# Reading a nanobody interface on a DUF3783 domain, edit by edit

The target is a DUF3783 domain-containing protein from Eubacteriales; DUF marks a domain of unknown function.

Target sequence: MKRQDMKMNQRKNSGAAVLLYNLDGSERARKIKFILVRMGVRIKNIKKEDYLKPIGALAGVPGIEPGGSCYDGPGFTEEMLVMKGFTGRQIDEMIMSFRKEKLKKINLKAVLTDTNQTWDSMTLYENLRDEHEEMSGQ

Starting nanobody sequence: QVQLQESGGGLVQAGGSLRLSCAASGSTFGIRRGGWYRQAPGKQREFVAISFSKRIYYAGSVKGRFTISRDNAKNTVYLQMNSLEPEDTAVYYCNVLIPEFIYWGQGTQVTVSA

A model of the two together, with the target as the first chain:
């Protein structure tokens, strides 16, 4: 017997992954994660103690050392989403799926790049927060 | 091309103070993020303090005793360390973001005697 139910979740793992920050324990978080899983995207929930490790290491980029620094400073409460290995079509699909489910947007989003993969999460967060504030204060 | 010169380490008695400096040269851009980390023998490197443009973050173990600051005219990051304890003994590394890239200093030894 074929697994016909599995066909709806048969999206191949395309190598895409996402780092999620502060998306836990809520109905909103559950819906967001369901959409990502349905798209075949691997999910990594990032905890505060890992905020000073290179984001490329957290995302599983080969050759980036995870470092030994444990972060015991203040975290941040804003949602943040970092995309590894997304195509433009996958980004569009994710955004449209969120909109179809009437989910408020995640304000802090980034694509993992050769440059920012060596940054830690605190550095990326501060950079994205500053950019978001500048755009909002036009 | 970018070079970091750390200074201000040394031997100090418990309860004393030291001020570490980290001066950046070889870039026309300023420091966007300044930071200090430390590593004691047999331990992993740990976060001490990070200064962004508007916000400063400290490790819980140093909050209230250490102060990070910057002098943008000198392209220099400082760590004022007060009320030092033997547990603060470590090699201290500065770490800076100068547009797009993170640079590390070579480290300076801080030794706090009982």
């Amino acid at each position: 017997m074929k697994r016909q139910d599995m066909k709806m979740n048969q999206r191949k793992n395309s190598g895409a992954a996402v780092l999620l920050y502060n998306l836990d324990g809520s109905e909103r978080a559950r819906k967001i994660k369901f959409i990502l899983v349905r798209m075949g995207v691997r999910i990594k929930n990032i905890k505060k103690e890992d905020y000073l490790k290179p984001i490329g290491a957290l995302a599983g980029v080969p050759g980036i050392e995870p470092g030994g620094s444990c972060y015991d400073g203040p975290g941040f409460t804003e949602e943040m989403l970092v995309m590894k290995g997304f195509t433009g079509r996958q980004i569009d699909e994710m955004i449209m799926s969120f909109r179809k489910e009437k989910l408020k947007k995640i304000n802090l989003k980034a694509v993992l790049t050769d440059t920012n993969q060596t940054w830690d999460s605190m550095t990326l967060y501060e950079n994205l927060r500053d950019e978001h504030e500048e755009m909002s204060g036009q | 091309q970018v070079q970091l010169q750390e200074s201000g380490g040394g031997l100090v008695q418990a309860g004393g103070s030291l001020r570490l400096s980290c001066a950046a040269s070889g870039s026309t851009f300023g420091i966007r993020r300044g930071g200090w980390y430390r590593q004691a023998p047999g331990k992993q490197r740990e976060f001490v303090a990070i200064s962004f443009s508007k916000r400063i973050y400290y490790a819980g173990s140093v909050k209230g005793r250490f102060t990070i600051s910057r002098d943008n005219a000198k392209n220099t990051v400082y760590l004022q360390m007060n009320s030092l304890e033997p547990e603060d003994t470590a090699v201290y590394y500065c770490n800076v973001l100068i547009p797009e890239f993170i640079y590390w200093g070579q480290g300076t030894q801080v030794t706090v005697s009982a």

Every structure and binding effect here is computed, not measured, and any of them could be mistaken. Nanobody residues are numbered sequentially along the chain shown.

The target's site combines helical residues between T115 and E133, a loop at W119 and D120, and further loop residues at L52 and S69 to P74. It offers greasy and aromatic patches (L52, Y71, W119, M122) beside acidic residues (D120, E126, D130, E133).

In the starting model, the nanobody's CDR1 residue R33 pairs with target D120 and hydrogen-bonds to T123. From CDR2, F52 and Y57 meet the helix around M122 and E126, K54 pairs with E133, and R55 pairs with E126 and D130. Framework residues Y37 and F47 cover L52, while CDR3 reaches T115 and W119. This design is the first template.

## F52->Y

Problem: F52, in CDR2, rests against target M122, T123 and E126. What happens when its ring gains a hydroxyl?

Solution: The mutant is predicted to impair binding, so the template keeps F52. The model no longer places residue 52 reliably. The added polar group may suit this partly greasy contact less well.

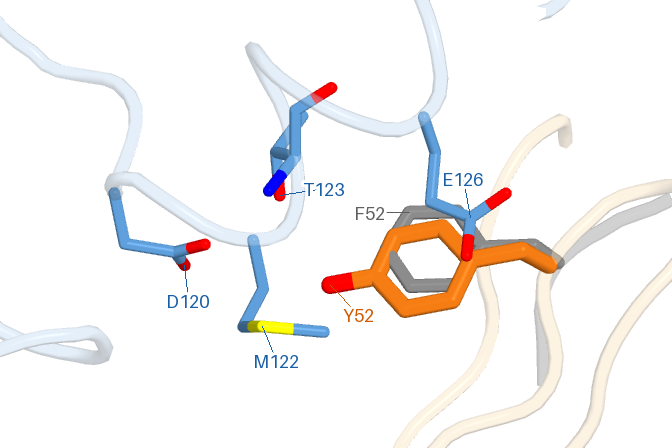
F52->Y with the old side chain in gray, the new one in orange, and target D120, M122, T123 and E126 in blue. In every panel, a dashed line is a polar contact in that particular model; some don't hold up in repeat predictions, and the text doesn't count them.

## R32->T / K54->R / Y57->T

Problem: R32 in CDR1 makes only slight contact with target N127. In CDR2, K54 forms a salt bridge with E133, and Y57 covers P74, M122 and E126 while hydrogen-bonding to E126. Can all three change together?

Solution: A large predicted loss follows, and the template stays as it was. None of the three new residues has a dependable position. Threonine lacks tyrosine's broad aromatic ring, which may matter at 57, but the edits came together and their shares can't be separated.

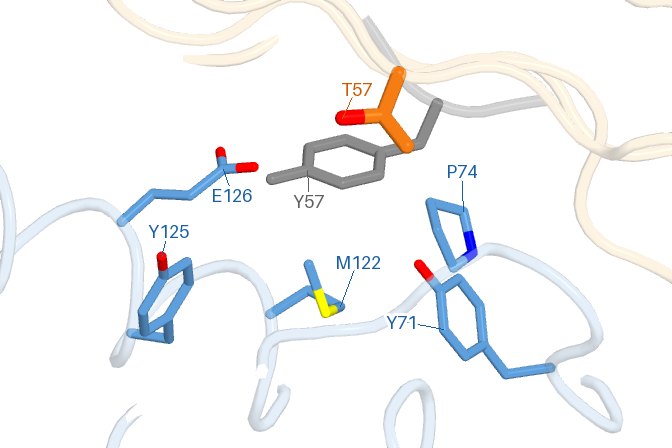
Y57->T in close-up, with target Y71, P74, M122, Y125 and E126.

## R33->Y

Problem: R33 makes a salt bridge with target D120 and a hydrogen bond to T123. Can tyrosine take over in CDR1?

Solution: This edit is predicted to impair binding severely; R33 remains. The model has no trustworthy placement for the tyrosine. The likely reason is charge: tyrosine has no positive group to pair with D120.

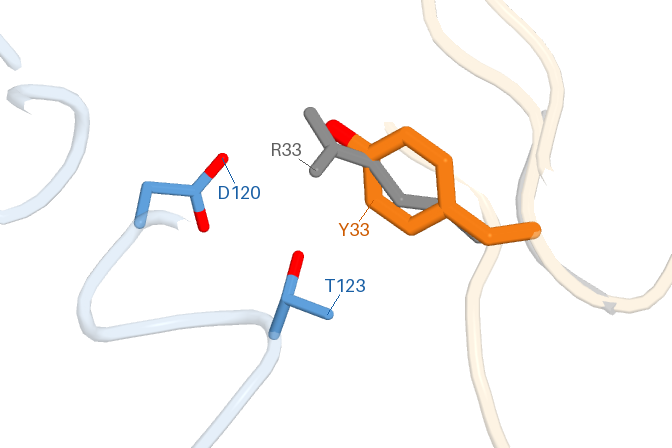
R33->Y laid onto the earlier design's pose, beside target D120 and T123.

## E100->P

Problem: E100, in CDR3, sits against target T115, and its backbone hydrogen-bonds to W119. How does the loop fare with proline there?

Solution: Binding is predicted to improve, and P100 enters the template. The new residue makes only light contact with T115 and W119, so added contacts don't explain the gain. Proline's rigidity may help steady the loop, though the model doesn't establish this.

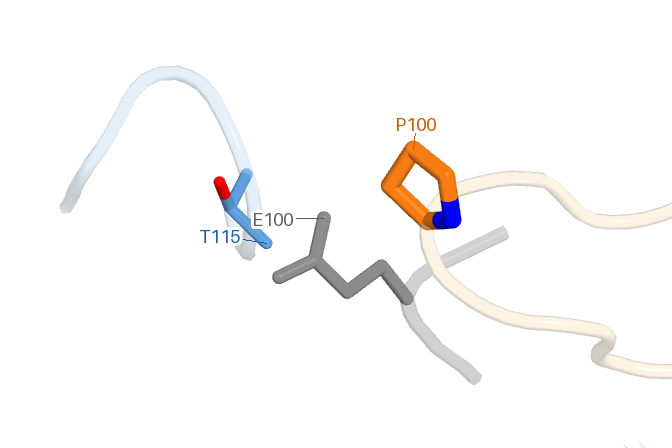
E100->P in close-up, with target T115.

## R33->L / R55->G / Y57->R

Problem: R33 holds D120 and T123. R55 pairs with target E126 and D130, though it also lies near the positively charged R129. Y57 covers P74 and M122 and hydrogen-bonds to E126. What becomes of the interface if all three are replaced?

Solution: The predicted loss is large, and the template is unchanged. No replacement settles into a confident position. Leucine at 33 again removes the charge that faces D120, which may contribute, but this mutant can't divide the blame among its edits.

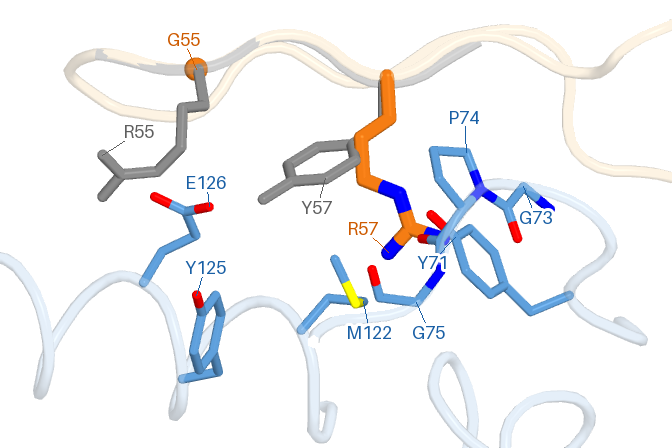
Y57->R and R55->G laid onto the earlier design's pose, with target Y71, G73, P74, G75, M122, Y125 and E126.

## F52->W

Problem: F52 still lies against M122, T123 and E126. Would a larger aromatic side chain serve in its place?

Solution: Tryptophan is predicted to impair binding by a wide margin, so F52 stays. Its placement is uncertain in the model. Its extra bulk may be hard to fit where phenylalanine sits.

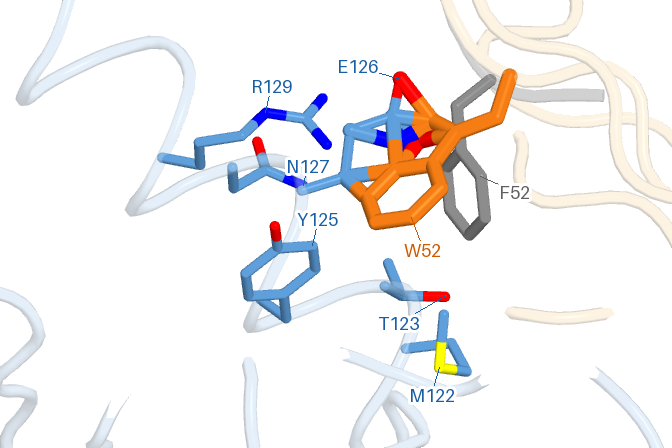
F52->W in close-up, with target M122, T123, Y125, E126, N127 and R129.

## S53->G

Problem: S53, in CDR2, hydrogen-bonds to target D130. What does removing its side chain do?

Solution: There is a predicted loss, and S53 is retained. G53 has no lasting contact with the target. Nearby, R32 gains a salt bridge with D130, but F52 loses M122 and K54 loses its salt bridge with E133. Those neighboring losses may outweigh the new charge pair.

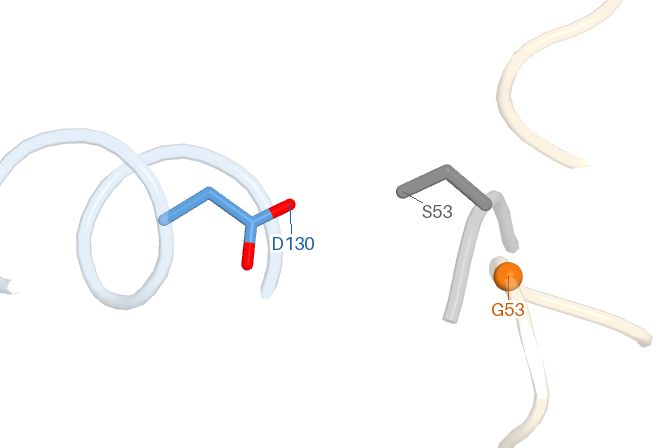
S53->G in close-up, with target D130.

## F52->M

Problem: Methionine is greasy like phenylalanine but has no ring. Can it replace F52 against M122, T123 and E126?

Solution: Binding is predicted to be much weaker, and the template keeps F52. Yet M52 touches the same three target residues, so the contact pattern doesn't explain the drop. Loss of the aromatic ring is a possible cause.

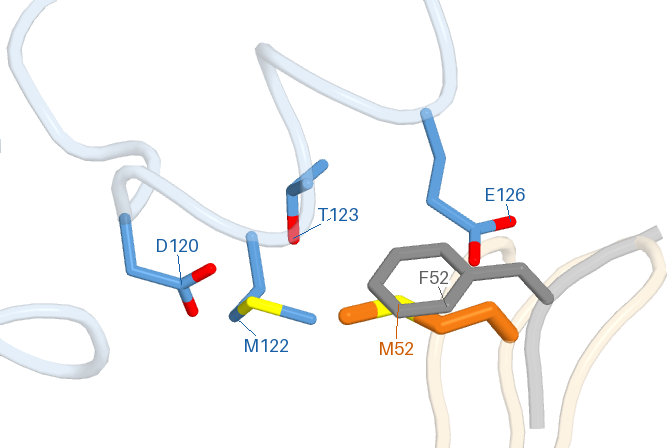
F52->M in close-up, with target D120, M122, T123 and E126.

## Y58->H

Problem: Y58, in CDR2, only grazes target G73 and P74. Does histidine alter much there?

Solution: The predicted effect is roughly neutral, and Y58 stays. H58 keeps the same faint contacts, while nearby I50 moves its contact from L52 to M122. With so little touching the target at 58, a small effect is unsurprising.

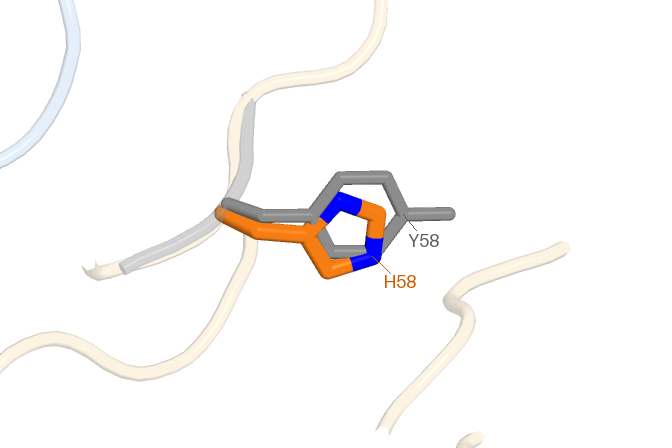
Y58->H in close-up, where no target residue is close enough to be drawn.

## F52->N

Problem: Asparagine is small and polar. How does it do in F52's place, facing M122, T123 and E126?

Solution: A large loss is predicted, leaving F52 in the template. The model can't position N52 with confidence. A short polar side chain probably can't replace the greasy surface of phenylalanine.

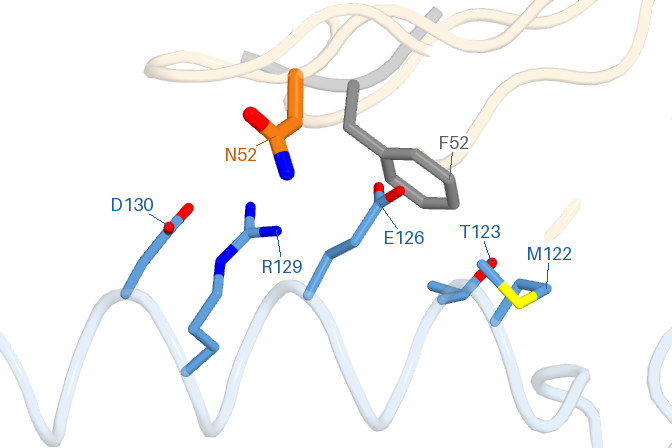
F52->N in close-up, with target M122, T123, E126, R129 and D130.

## Y58->Q

Problem: Y58 has slight contact with G73 and P74. Is a polar side chain without a ring any different?

Solution: Binding is predicted to stay about the same, and the template is not changed. Q58 touches G73 and P74 as lightly as before, although I50 loses its contact with L52. The weak contact at 58 again fits the small effect.

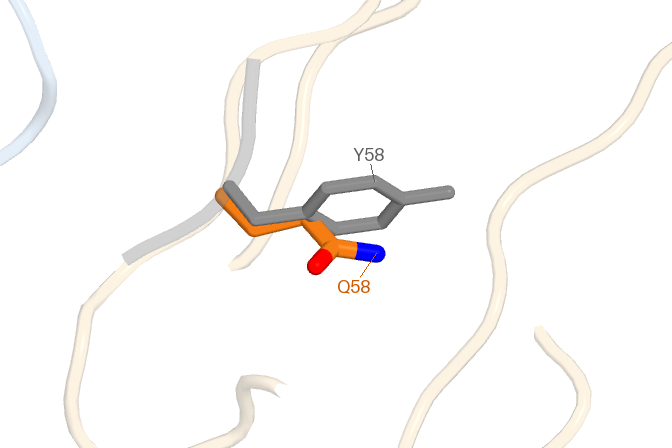
Y58->Q in close-up, where no target residue is close enough to be drawn.

## I50->V / K54->L / Y58->N

Problem: I50 rests on target L52, K54 forms a salt bridge with E133, and Y58 lightly meets G73 and P74. Can these CDR2 residues change as a group?

Solution: The mutant is predicted to impair binding greatly, and the template stands. V50 has no steady contact, L54 only brushes R129, and N58 shifts to a faint contact with D72. R33 gains contact with T123, while R55 loses some with E126. Leucine cannot make lysine's salt bridge, a plausible part of the loss, but the edits aren't separated.

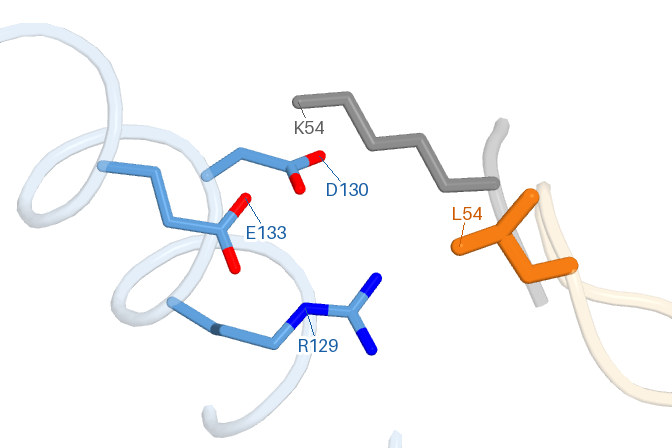
K54->L in close-up, with target R129, D130 and E133.

## S53->D / P99->G / F101->S

Problem: S53 hydrogen-bonds to target D130, whereas P99 and F101 in CDR3 have no steady contact with the target. What does changing all three do?

Solution: Binding is predicted to improve, and D53, G99 and S101 join P100 in the template. None of the new residues holds a steady target contact, so the contacts don't explain the gain. Nor can the credit be assigned to any one edit.

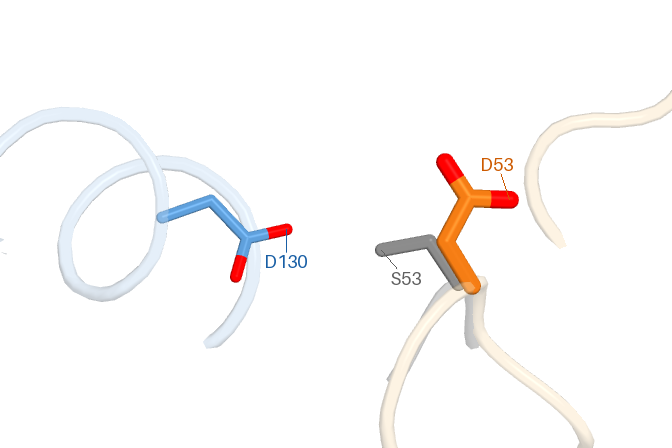
S53->D in close-up, with target D130.

## A59->F

Problem: A59, at the edge of CDR2, lies lightly beside target D72. Is a large aromatic side chain useful here?

Solution: There is a predicted loss, so A59 remains. F59 makes fuller contact with D72, yet more contact brings no benefit. A greasy ring against a charged aspartate may be a poor match.

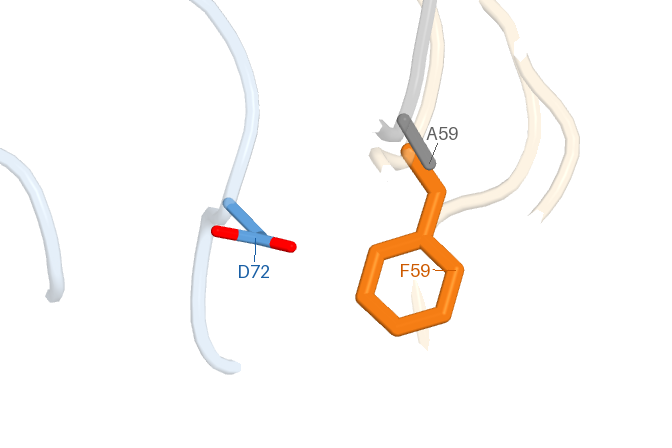
A59->F in close-up, with target D72.

## Y57->R

Problem: Y57 covers P74 and M122 and hydrogen-bonds to E126. Could arginine, tested here alone, use its positive charge beside that glutamate?

Solution: Binding is predicted to suffer badly, and Y57 is kept. R57 lacks a reliable position in the model. Charge apparently doesn't make up for the lost aromatic surface.

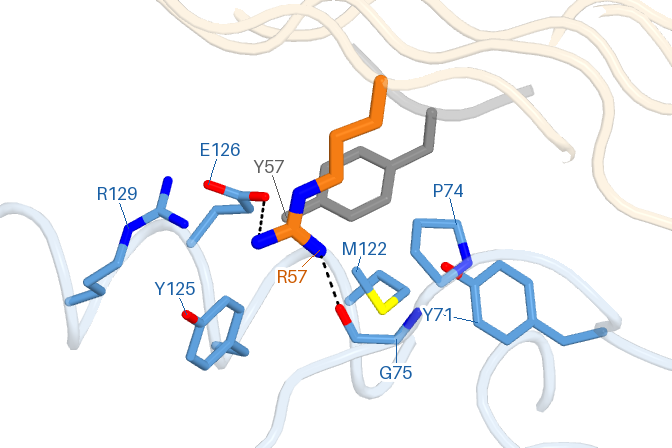
Y57->R in close-up, with target Y71, P74, G75, M122, Y125, E126 and R129.

## I102->F

Problem: I102, in CDR3, lies against target W119. What does an aromatic ring do in its place?

Solution: The edit is predicted to improve binding, and F102 joins the template. F102 meets both W119 and T123. R32 also gains contact with W119, while L97 loses its own. The larger aromatic side chain probably suits the tryptophan and reaches further.

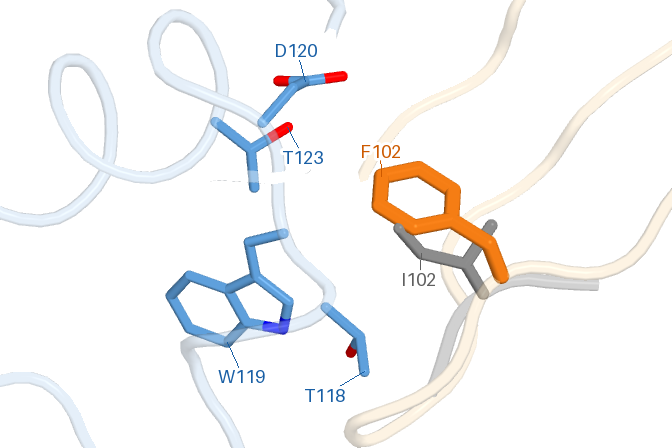
I102->F in close-up, with target T118, W119, D120 and T123.

## R33->I

Problem: R33 still pairs with D120 and hydrogen-bonds to T123. Can a greasy, branched side chain stand in?

Solution: Isoleucine brings a large predicted loss, so R33 stays. Its position is unreliable in the model. As an uncharged residue, it can't restore the salt bridge with D120.

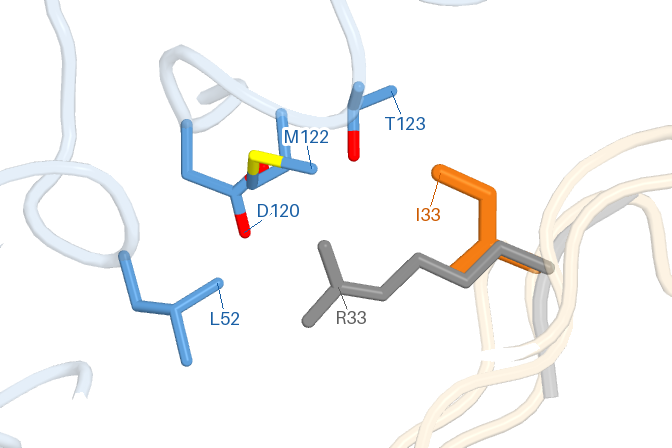
R33->I laid onto the earlier design's pose, with target L52, D120, M122 and T123.

## F52->W / R55->L / F102->V

Problem: F52 meets M122, T123 and E126; R55 pairs with E126 and D130; F102 covers W119 and T123. What if all three are replaced at once?

Solution: The mutant is predicted to impair binding severely, and the template is unchanged. The model places none of the new side chains with confidence. F52->W is also predicted to be harmful alone, in an earlier template, so it may contribute here; the shares of R55->L and F102->V remain unknown.

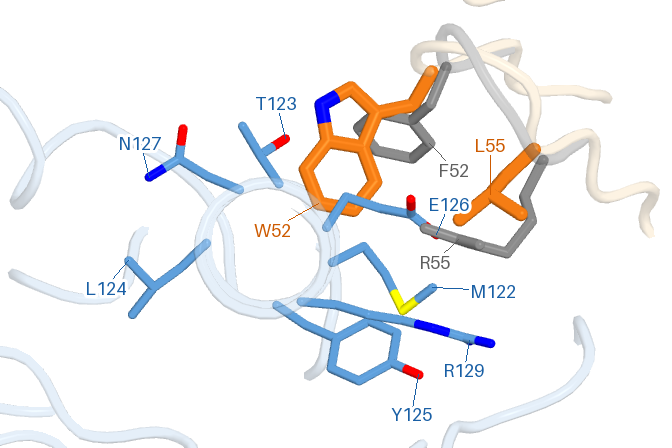
F52->W and R55->L laid onto the earlier design's pose, with target M122, T123, L124, Y125, E126, N127 and R129.

## The resulting design

The best design carries S53->D / P99->G / E100->P / F101->S / I102->F. It is predicted to bind far better than the starting nanobody, and the model is confident of its interface.

Final nanobody sequence: QVQLQESGGGLVQAGGSLRLSCAASGSTFGIRRGGWYRQAPGKQREFVAISFDKRIYYAGSVKGRFTISRDNAKNTVYLQMNSLEPEDTAVYYCNVLIGPSFYWGQGTQVTVSA

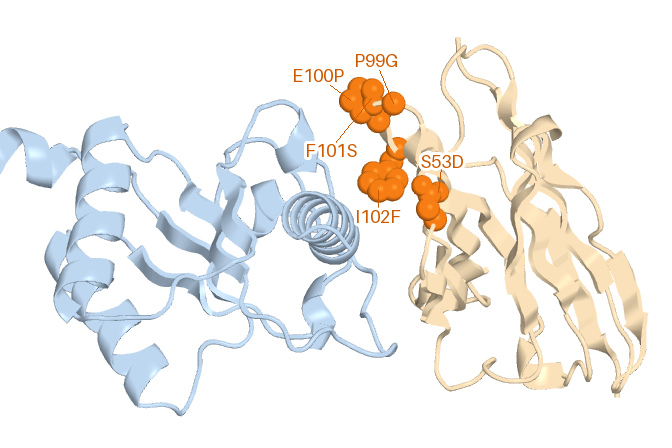
The whole final complex, with the target in pale blue, the binder in pale orange, and the side chains that differ from the start as orange spheres.

## What this target wants from a binder

The predictions favor an arginine at binder position 33, facing target D120 and T123. Tyrosine and isoleucine each do badly there alone, and leucine does badly within a group, which fits a need for positive charge.

At 52, they favor phenylalanine against M122, T123 and E126. Tyrosine is worse, while tryptophan, methionine and asparagine are much worse, so neither a greasy side chain nor an aromatic ring seems to be enough by itself. At 57, tyrosine is favored beside P74, M122 and E126: arginine fails alone, and threonine fails in a group.

Positive residues at 54 and 55 have acidic partners in E133, E126 and D130. Keeping them is sensible, but their replacements were tried only alongside other edits, so their individual importance is unproven.

In CDR3, proline at 100 and phenylalanine at 102 are each favored on their own, the latter against W119 and T123. The trio D53, G99 and S101 is favored only as a set, for reasons its contacts don't show.

Position 58 tolerates histidine and glutamine, so it seems a weak lever. At 59, the predictions advise against a bulky phenylalanine beside D72. More broadly, they advise against giving up the charge at 33 or the aromatic residues at 52 and 57, and against judging an edit by its contacts alone.